# Nanobody mutations against a Tox-MPTase4 domain-containing protein

The site on this Tox-MPTase4 domain-containing protein from Flavobacteriaceae posed a problem of mixed chemistry. Nonpolar side chains lay among acidic and basic ones on a largely helical surface, so a binder had to cover the former without burying unpaired charges. All structures and binding effects were computed, and none was measured.

Target sequence: MIKNSTELIAFHEMSHVKHFEEVGEVVYKNLKDLDKEMYVWKQILNNRSKWTKVELNDALKSINRLRVKKYDLEPIKIK

Starting nanobody: QVQLQESGGGLVQAGGSLRLSCAVSGISVSKLSVYWYRQAPGKQRELVAIILILGDTLYADSAKGRFTISRDNTKNTVYLQMDNLKPEDTAVYYCNAQGPIEDYWGQGTQVTVSS

Predicted structure:
Amino acid sequence: MIKNSTELIAFHEMSHVKHFEEVGEVVYKNLKDLDKEMYVWKQILNNRSKWTKVELNDALKSINRLRVKKYDLEPIKIK
Amino acid sequence: QVQLQESGGGLVQAGGSLRLSCAVSGISVSKLSVYWYRQAPGKQRELVAIILILGDTLYADSAKGRFTISRDNTKNTVYLQMDNLKPEDTAVYYCNAQGPIEDYWGQGTQVTVSS
């Protein structure tokens, strides 16, 4: 594993908090892990200038593992 | 290029019904999660309903039991059926479609519910 930065981990958790605040408790509690992690992915991508290529690729691999392995969805590709 | 166009708004008496449409062009709607939001004058924009990529539907408390979100992949359109409308449902309604790397918004459609 490439060592994750403390900043990326904190950002990931704060993105979950932001998501909860945006959609409210009732909706948030009924979201699947896919939907919660997709929101975090979008936050990471939208703030990509904060991350190294390695960090961004690790986040991409993480969301794609969930999408492909658990939900049989196409992997996300970025350039 | 992806475009979202809301339609179906208008003036309706309390207790009435409207069906809003969010027509999507440029991408298959089956690849998107679609959110309906609304914003009344002087209020913050609020979530109304969601249809997720896998087809699950979720509703804010204000919509539960009265509104139904659905998706028609052959017409590439998401609908919000609004029944038993109340004056407090008066707002501009927006669809928001979220792709894996994109975030698309429509221009909104006005719903006005008279008492």

Each trial mutated the best design so far, termed the reference, and was compared with it. Residues are numbered sequentially along each chain, without an antibody numbering scheme.

Trial 1. Q98E and D103Y, in CDR3, were predicted to be severely damaging. Both original residues had grazed target Lys42, but the variant could not be placed reliably on the target, leaving no contacts to explain the loss.

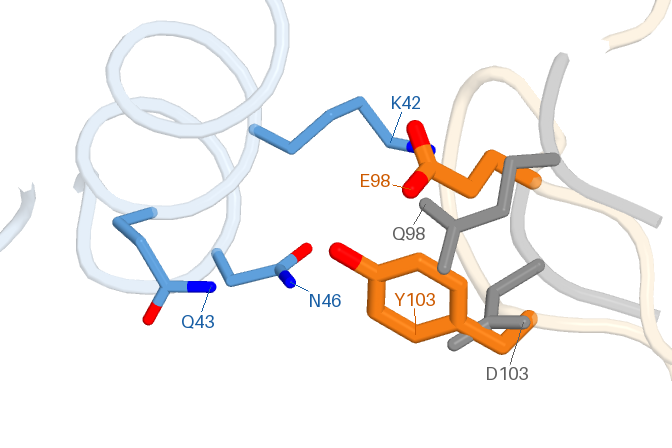
Q98E and D103Y overlaid on the reference pose, with old side chains gray, new ones orange, and target Lys42, Gln43 and Asn46 blue. Throughout, dashed lines are the polar contacts of just the one model drawn; the text counts only contacts that most of the models share.

Trial 2. With L52G in CDR2, computed binding went up, and the variant became the reference. Leucine had rested against target Leu31 and Asp35, whereas glycine only brushed Asp35. Binder Ile53 gained packing with target Leu34 and a backbone hydrogen bond to Asp35, and binder Tyr35 gained a hydrogen bond to target His19. Removing the side chain may have let the loop settle better, outweighing a lost salt bridge from binder Asp56 to target Lys32.

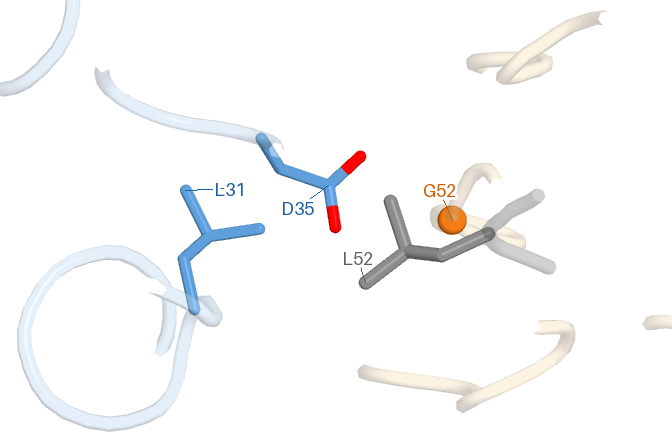
L52G beside target Leu31 and Asp35.

Trial 3. Q98L and I101L, in CDR3, were predicted to improve binding and were kept. Leu98 packed against target Tyr39 and Lys42, plausibly suiting the ring and the lysine's hydrocarbon stem better than glutamine had. Position 101 loosened its contact with target Leu45, and binder Gly99 lost a backbone hydrogen bond to target Lys42. Neither mutation was tested alone.

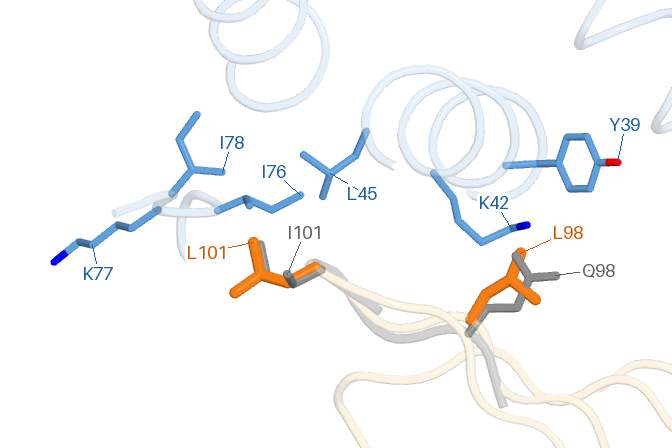
Q98L and I101L with target Tyr39, Lys42, Leu45 and Ile76.

Trial 4. Y35R in CDR1 gave a far poorer predicted binder. Tyrosine had hydrogen-bonded to target His19 and covered Val23, while arginine only skimmed His19 and Tyr39. Contacts in CDR2 and CDR3 also disappeared, suggesting that the ring helped seat the whole nanobody.

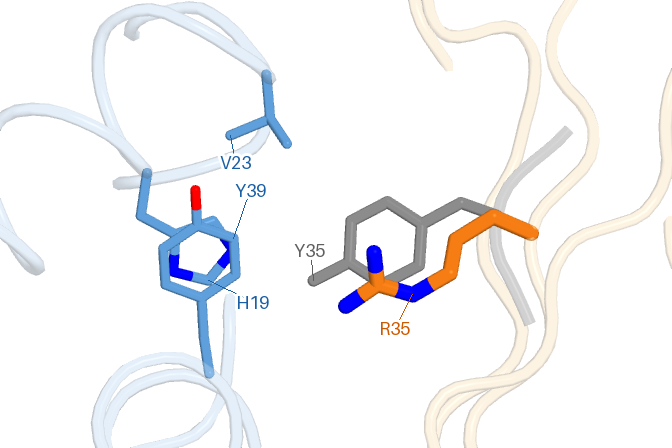
Y35R near target His19, Val23 and Tyr39.

Trial 5. I53G in CDR2 and D103E in CDR3 reduced predicted binding. Gly53 kept the backbone hydrogen bond to target Asp35 but gave up packing against Leu34 and Met38. Glu103 preserved the aspartate's salt bridge to target Lys42 and added a hydrogen bond to Asn46. The lost nonpolar contact probably outweighed that addition.

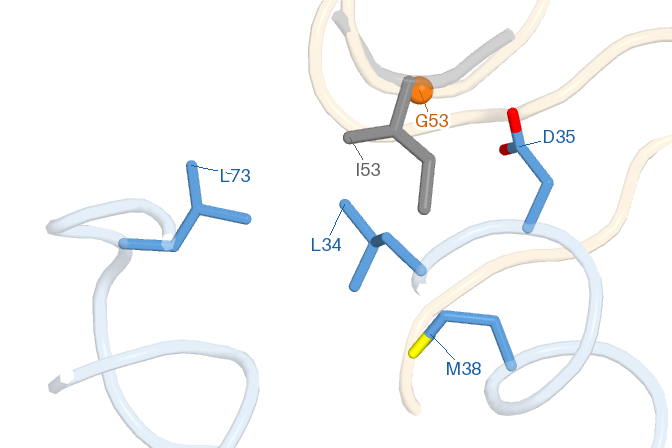
I53G with target Leu34, Asp35 and Met38.

Trial 6. P100V in CDR3 was predicted to impair binding. Both residues made a backbone hydrogen bond to target Trp41 and lay against Ile76, so local contacts did not explain the result. Proline's rigidity may have mattered, as may a contact lost between binder Ile50 and target Val23.

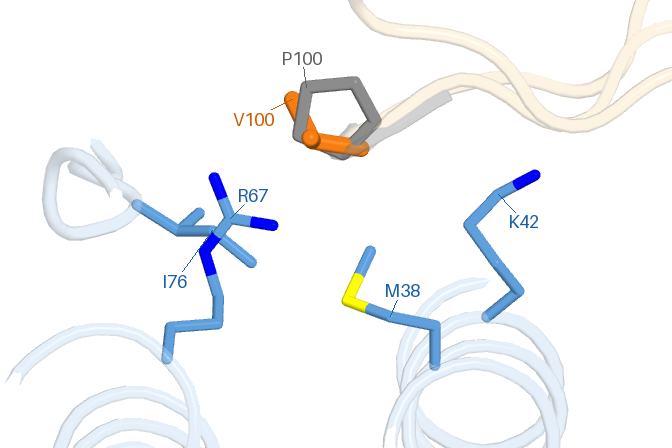
P100V among target Met38, Lys42, Arg67 and Ile76.

Trial 7. I53L with D103E was predicted to be advantageous, and both entered the reference. Leu53 retained isoleucine's contacts with target Leu34, Asp35 and Met38, while the longer Glu103 again reached target Asn46. Comparison with trial 5 favored leucine over glycine at binder position 53, but did not establish which mutation produced the present gain.

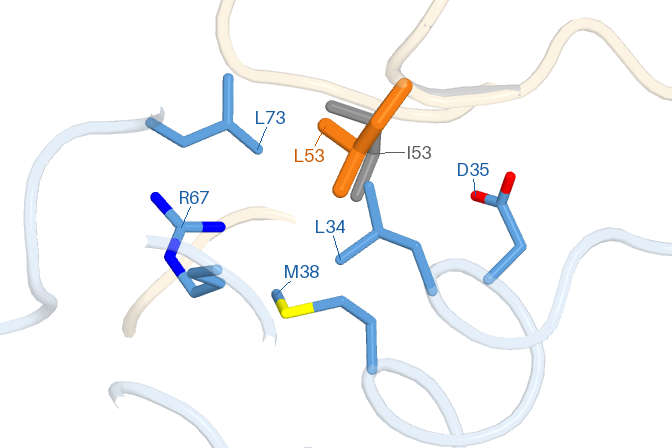
I53L with target Leu34, Asp35 and Met38.

Trial 8. L58V in CDR2 left predicted binding essentially unchanged and was not kept. Valine maintained contact with target Val27, Asn30 and Leu31. Binder Ile50 gained packing against target Val27 and Leu31, perhaps compensating for the shorter side chain.

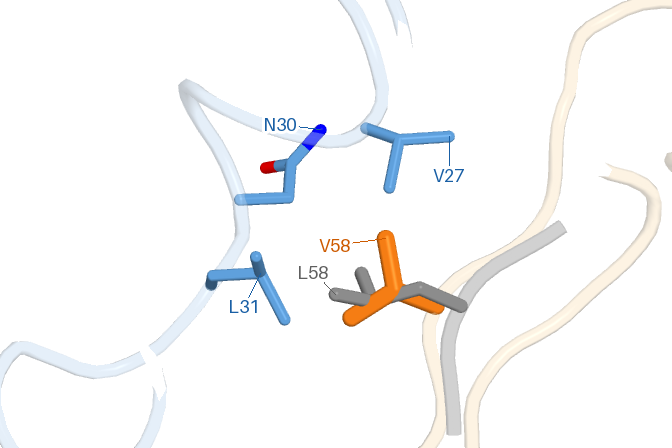
L58V beside target Val27, Asn30 and Leu31.

Trial 9. When L53D accompanied L58V, computed binding went down. Asp53 lost leucine's contact with target Met38 and brought a negative charge close to Asp35, while Val58 no longer packed against target Leu31. Since L58V alone had been tolerated, the aspartate was the likelier cause.

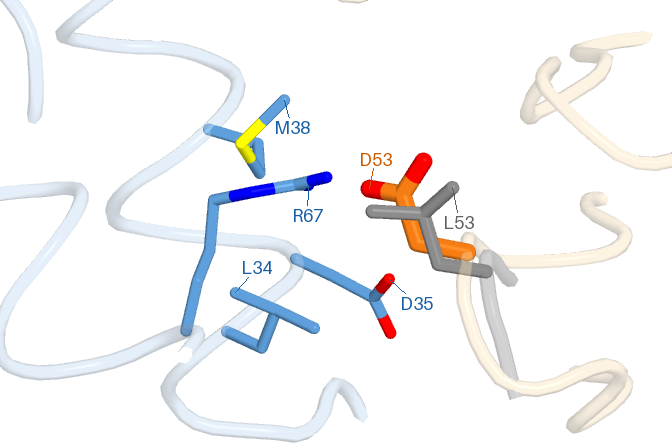
L53D near target Leu34, Asp35 and Met38.

Trial 10. L58I and Y59G, in CDR2, made a poorer predicted binder. Position 58 still met target Val27, Asn30 and Leu31, and position 59 remained marginal to target Val27. These contacts offered no explanation, although glycine may have loosened the binder's backbone.

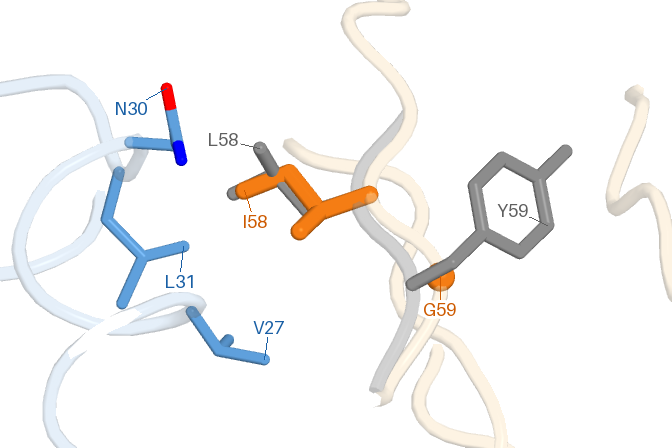
L58I and Y59G with target Val27, Asn30 and Leu31.

Trial 11. P100H was predicted to be damaging. Histidine kept proline's contacts with target Trp41 and Ile76 and added packing and a hydrogen bond with Arg67. Together with the valine result, this suggested that proline's constraint on loop shape was worth more than extra contacts.

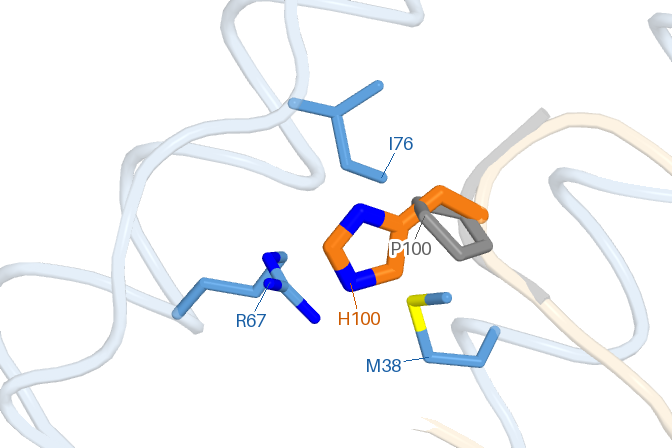
P100H beside target Met38, Arg67 and Ile76.

Trial 12. E102R in CDR3 improved predicted binding and was carried forward. Glutamate had made no persistent contact, and arginine only grazed target Leu45. Direct contacts did not account for the gain, though the charge reversal may have acted at longer range.

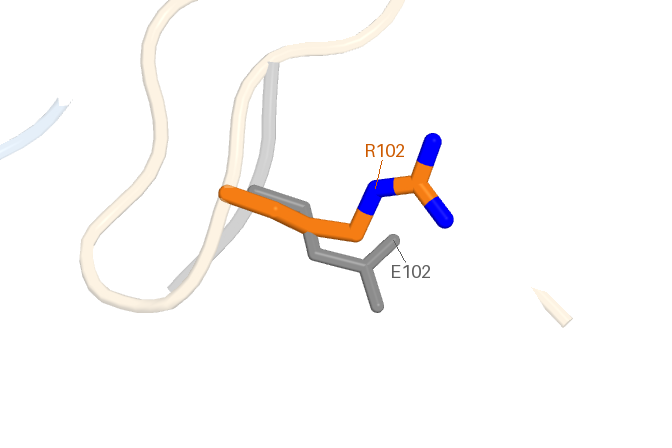
E102R, with no target residue close enough to draw.

Trial 13. I50V and L53R, in CDR2, were predicted to impair binding severely. No dependable pose emerged. Ile50 had touched the target only lightly, whereas Leu53 had covered target Leu34 and Met38. Arginine may have been ill suited to that nonpolar patch, but the two effects were not separated.

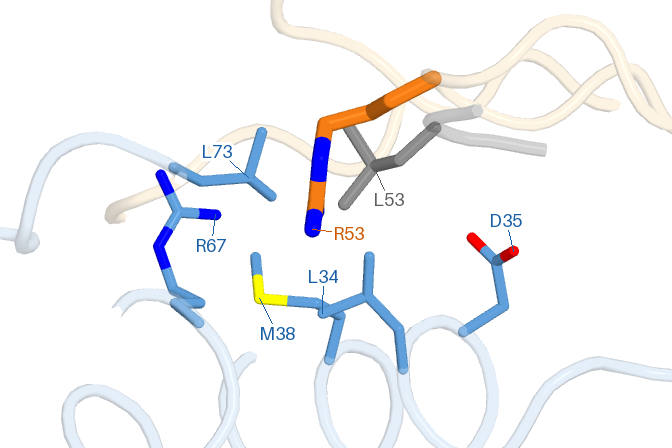
L53R overlaid on the reference pose, near target Leu34, Asp35, Met38 and Arg67.

Trial 14. With G99E in CDR3, computed binding went down sharply. Glycine had brushed target Met38, and glutamate found no lasting partner. The loop may have needed glycine's small size or its access to unusual backbone angles.

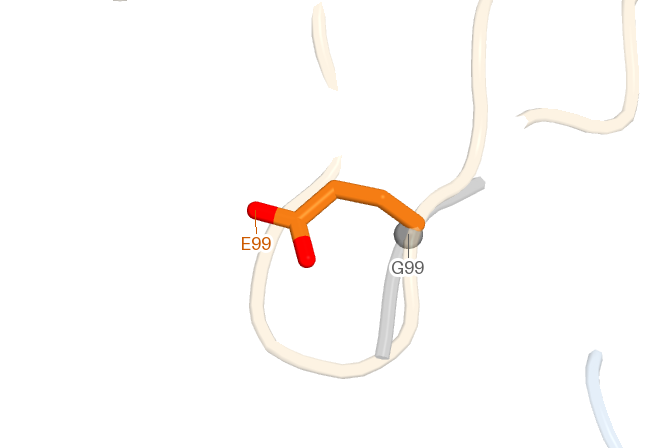
G99E, with no target residue within drawing distance.

Trial 15. L58N in CDR2 and G99T in CDR3 produced a much poorer predicted binder. Asn58 barely reached target Val27, Asn30 and Leu31, where leucine had packed. Thr99, like glycine, grazed target Met38, but binder Leu98 lost its packing with target Tyr39, and binder Glu103 its hydrogen bond to target Asn46. Either mutation could have been responsible.

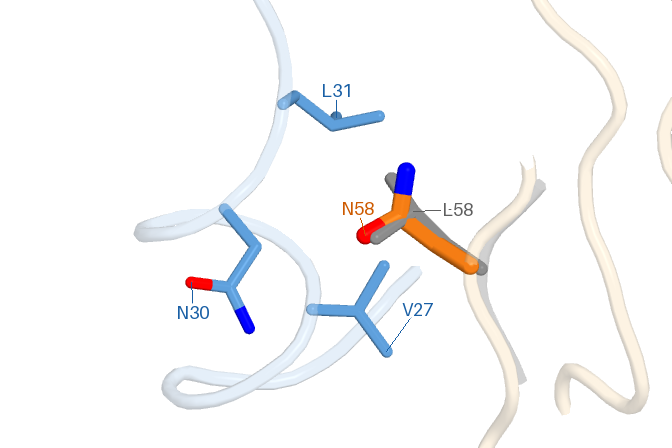
L58N with target Val27, Asn30 and Leu31.

Trial 16. After L54N in CDR2, predicted binding was greatly reduced. Leucine had nestled against target Lys32, Leu34 and Tyr71, whereas asparagine retained only a glancing contact with Lys32. Binder Asp56 regained its salt bridge to target Lys32 and escaped the like charge of Asp35, but this apparently could not replace the nonpolar packing.

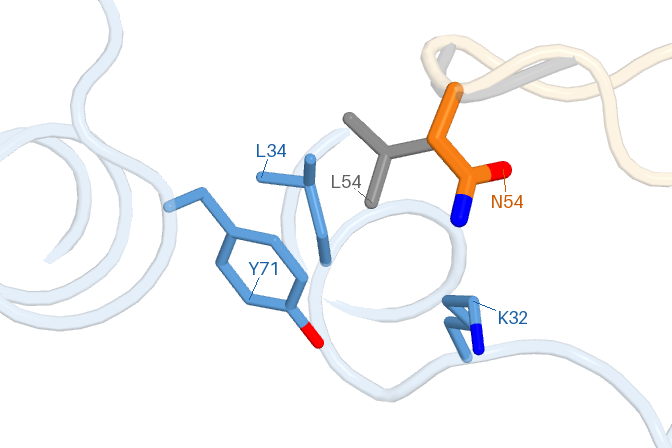
L54N beside target Lys32, Leu34 and Tyr71.

The best design came from trial 12 and carried L52G, I53L, Q98L, I101L, E102R and D103E. It was a far better predicted binder than the starting nanobody, with a confidently modelled interface.

Final nanobody: QVQLQESGGGLVQAGGSLRLSCAVSGISVSKLSVYWYRQAPGKQRELVAIIGLLGDTLYADSAKGRFTISRDNTKNTVYLQMDNLKPEDTAVYYCNALGPLREYWGQGTQVTVSS

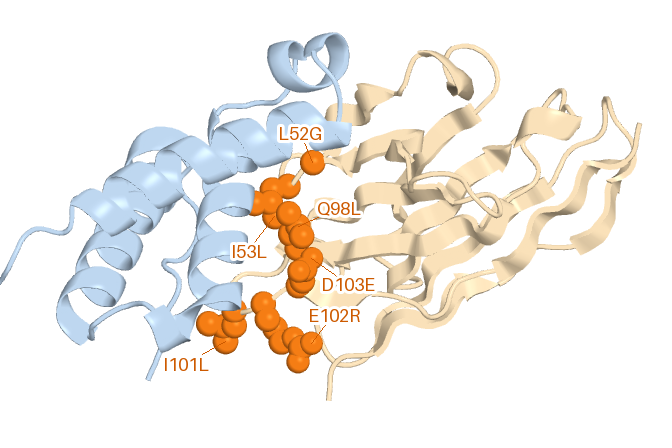
The final complex, with the target pale blue, the binder pale orange and the mutated side chains as orange spheres.

Overall, the predictions favored a leucine-rich binding face. Binder Leu53 covered target Leu34 and Met38, binder Leu54 met target Lys32, Leu34 and Tyr71, and binder Leu98 lay against target Tyr39 and Lys42. Leucine or valine at binder position 58 suited target Val27, Asn30 and Leu31, and the unvaried framework Leu47 covered target Val23 and Val27. Polar contacts joined binder Tyr35, Tyr37 and Glu103 to target His19, Glu22 and the Lys42/Asn46 pair, respectively.

Within the binder's loops, the predictions preferred Gly52, Gly99 and Pro100, probably for reasons of shape, and arginine over glutamate at 102. They argued against arginine at 35, glycine or charged residues at 53, and asparagine at 54 or 58, although the evidence at 53 and 58 came from paired mutations. Above all, they favored preserving nonpolar packing and loop shape over trading either for another hydrogen bond or salt bridge.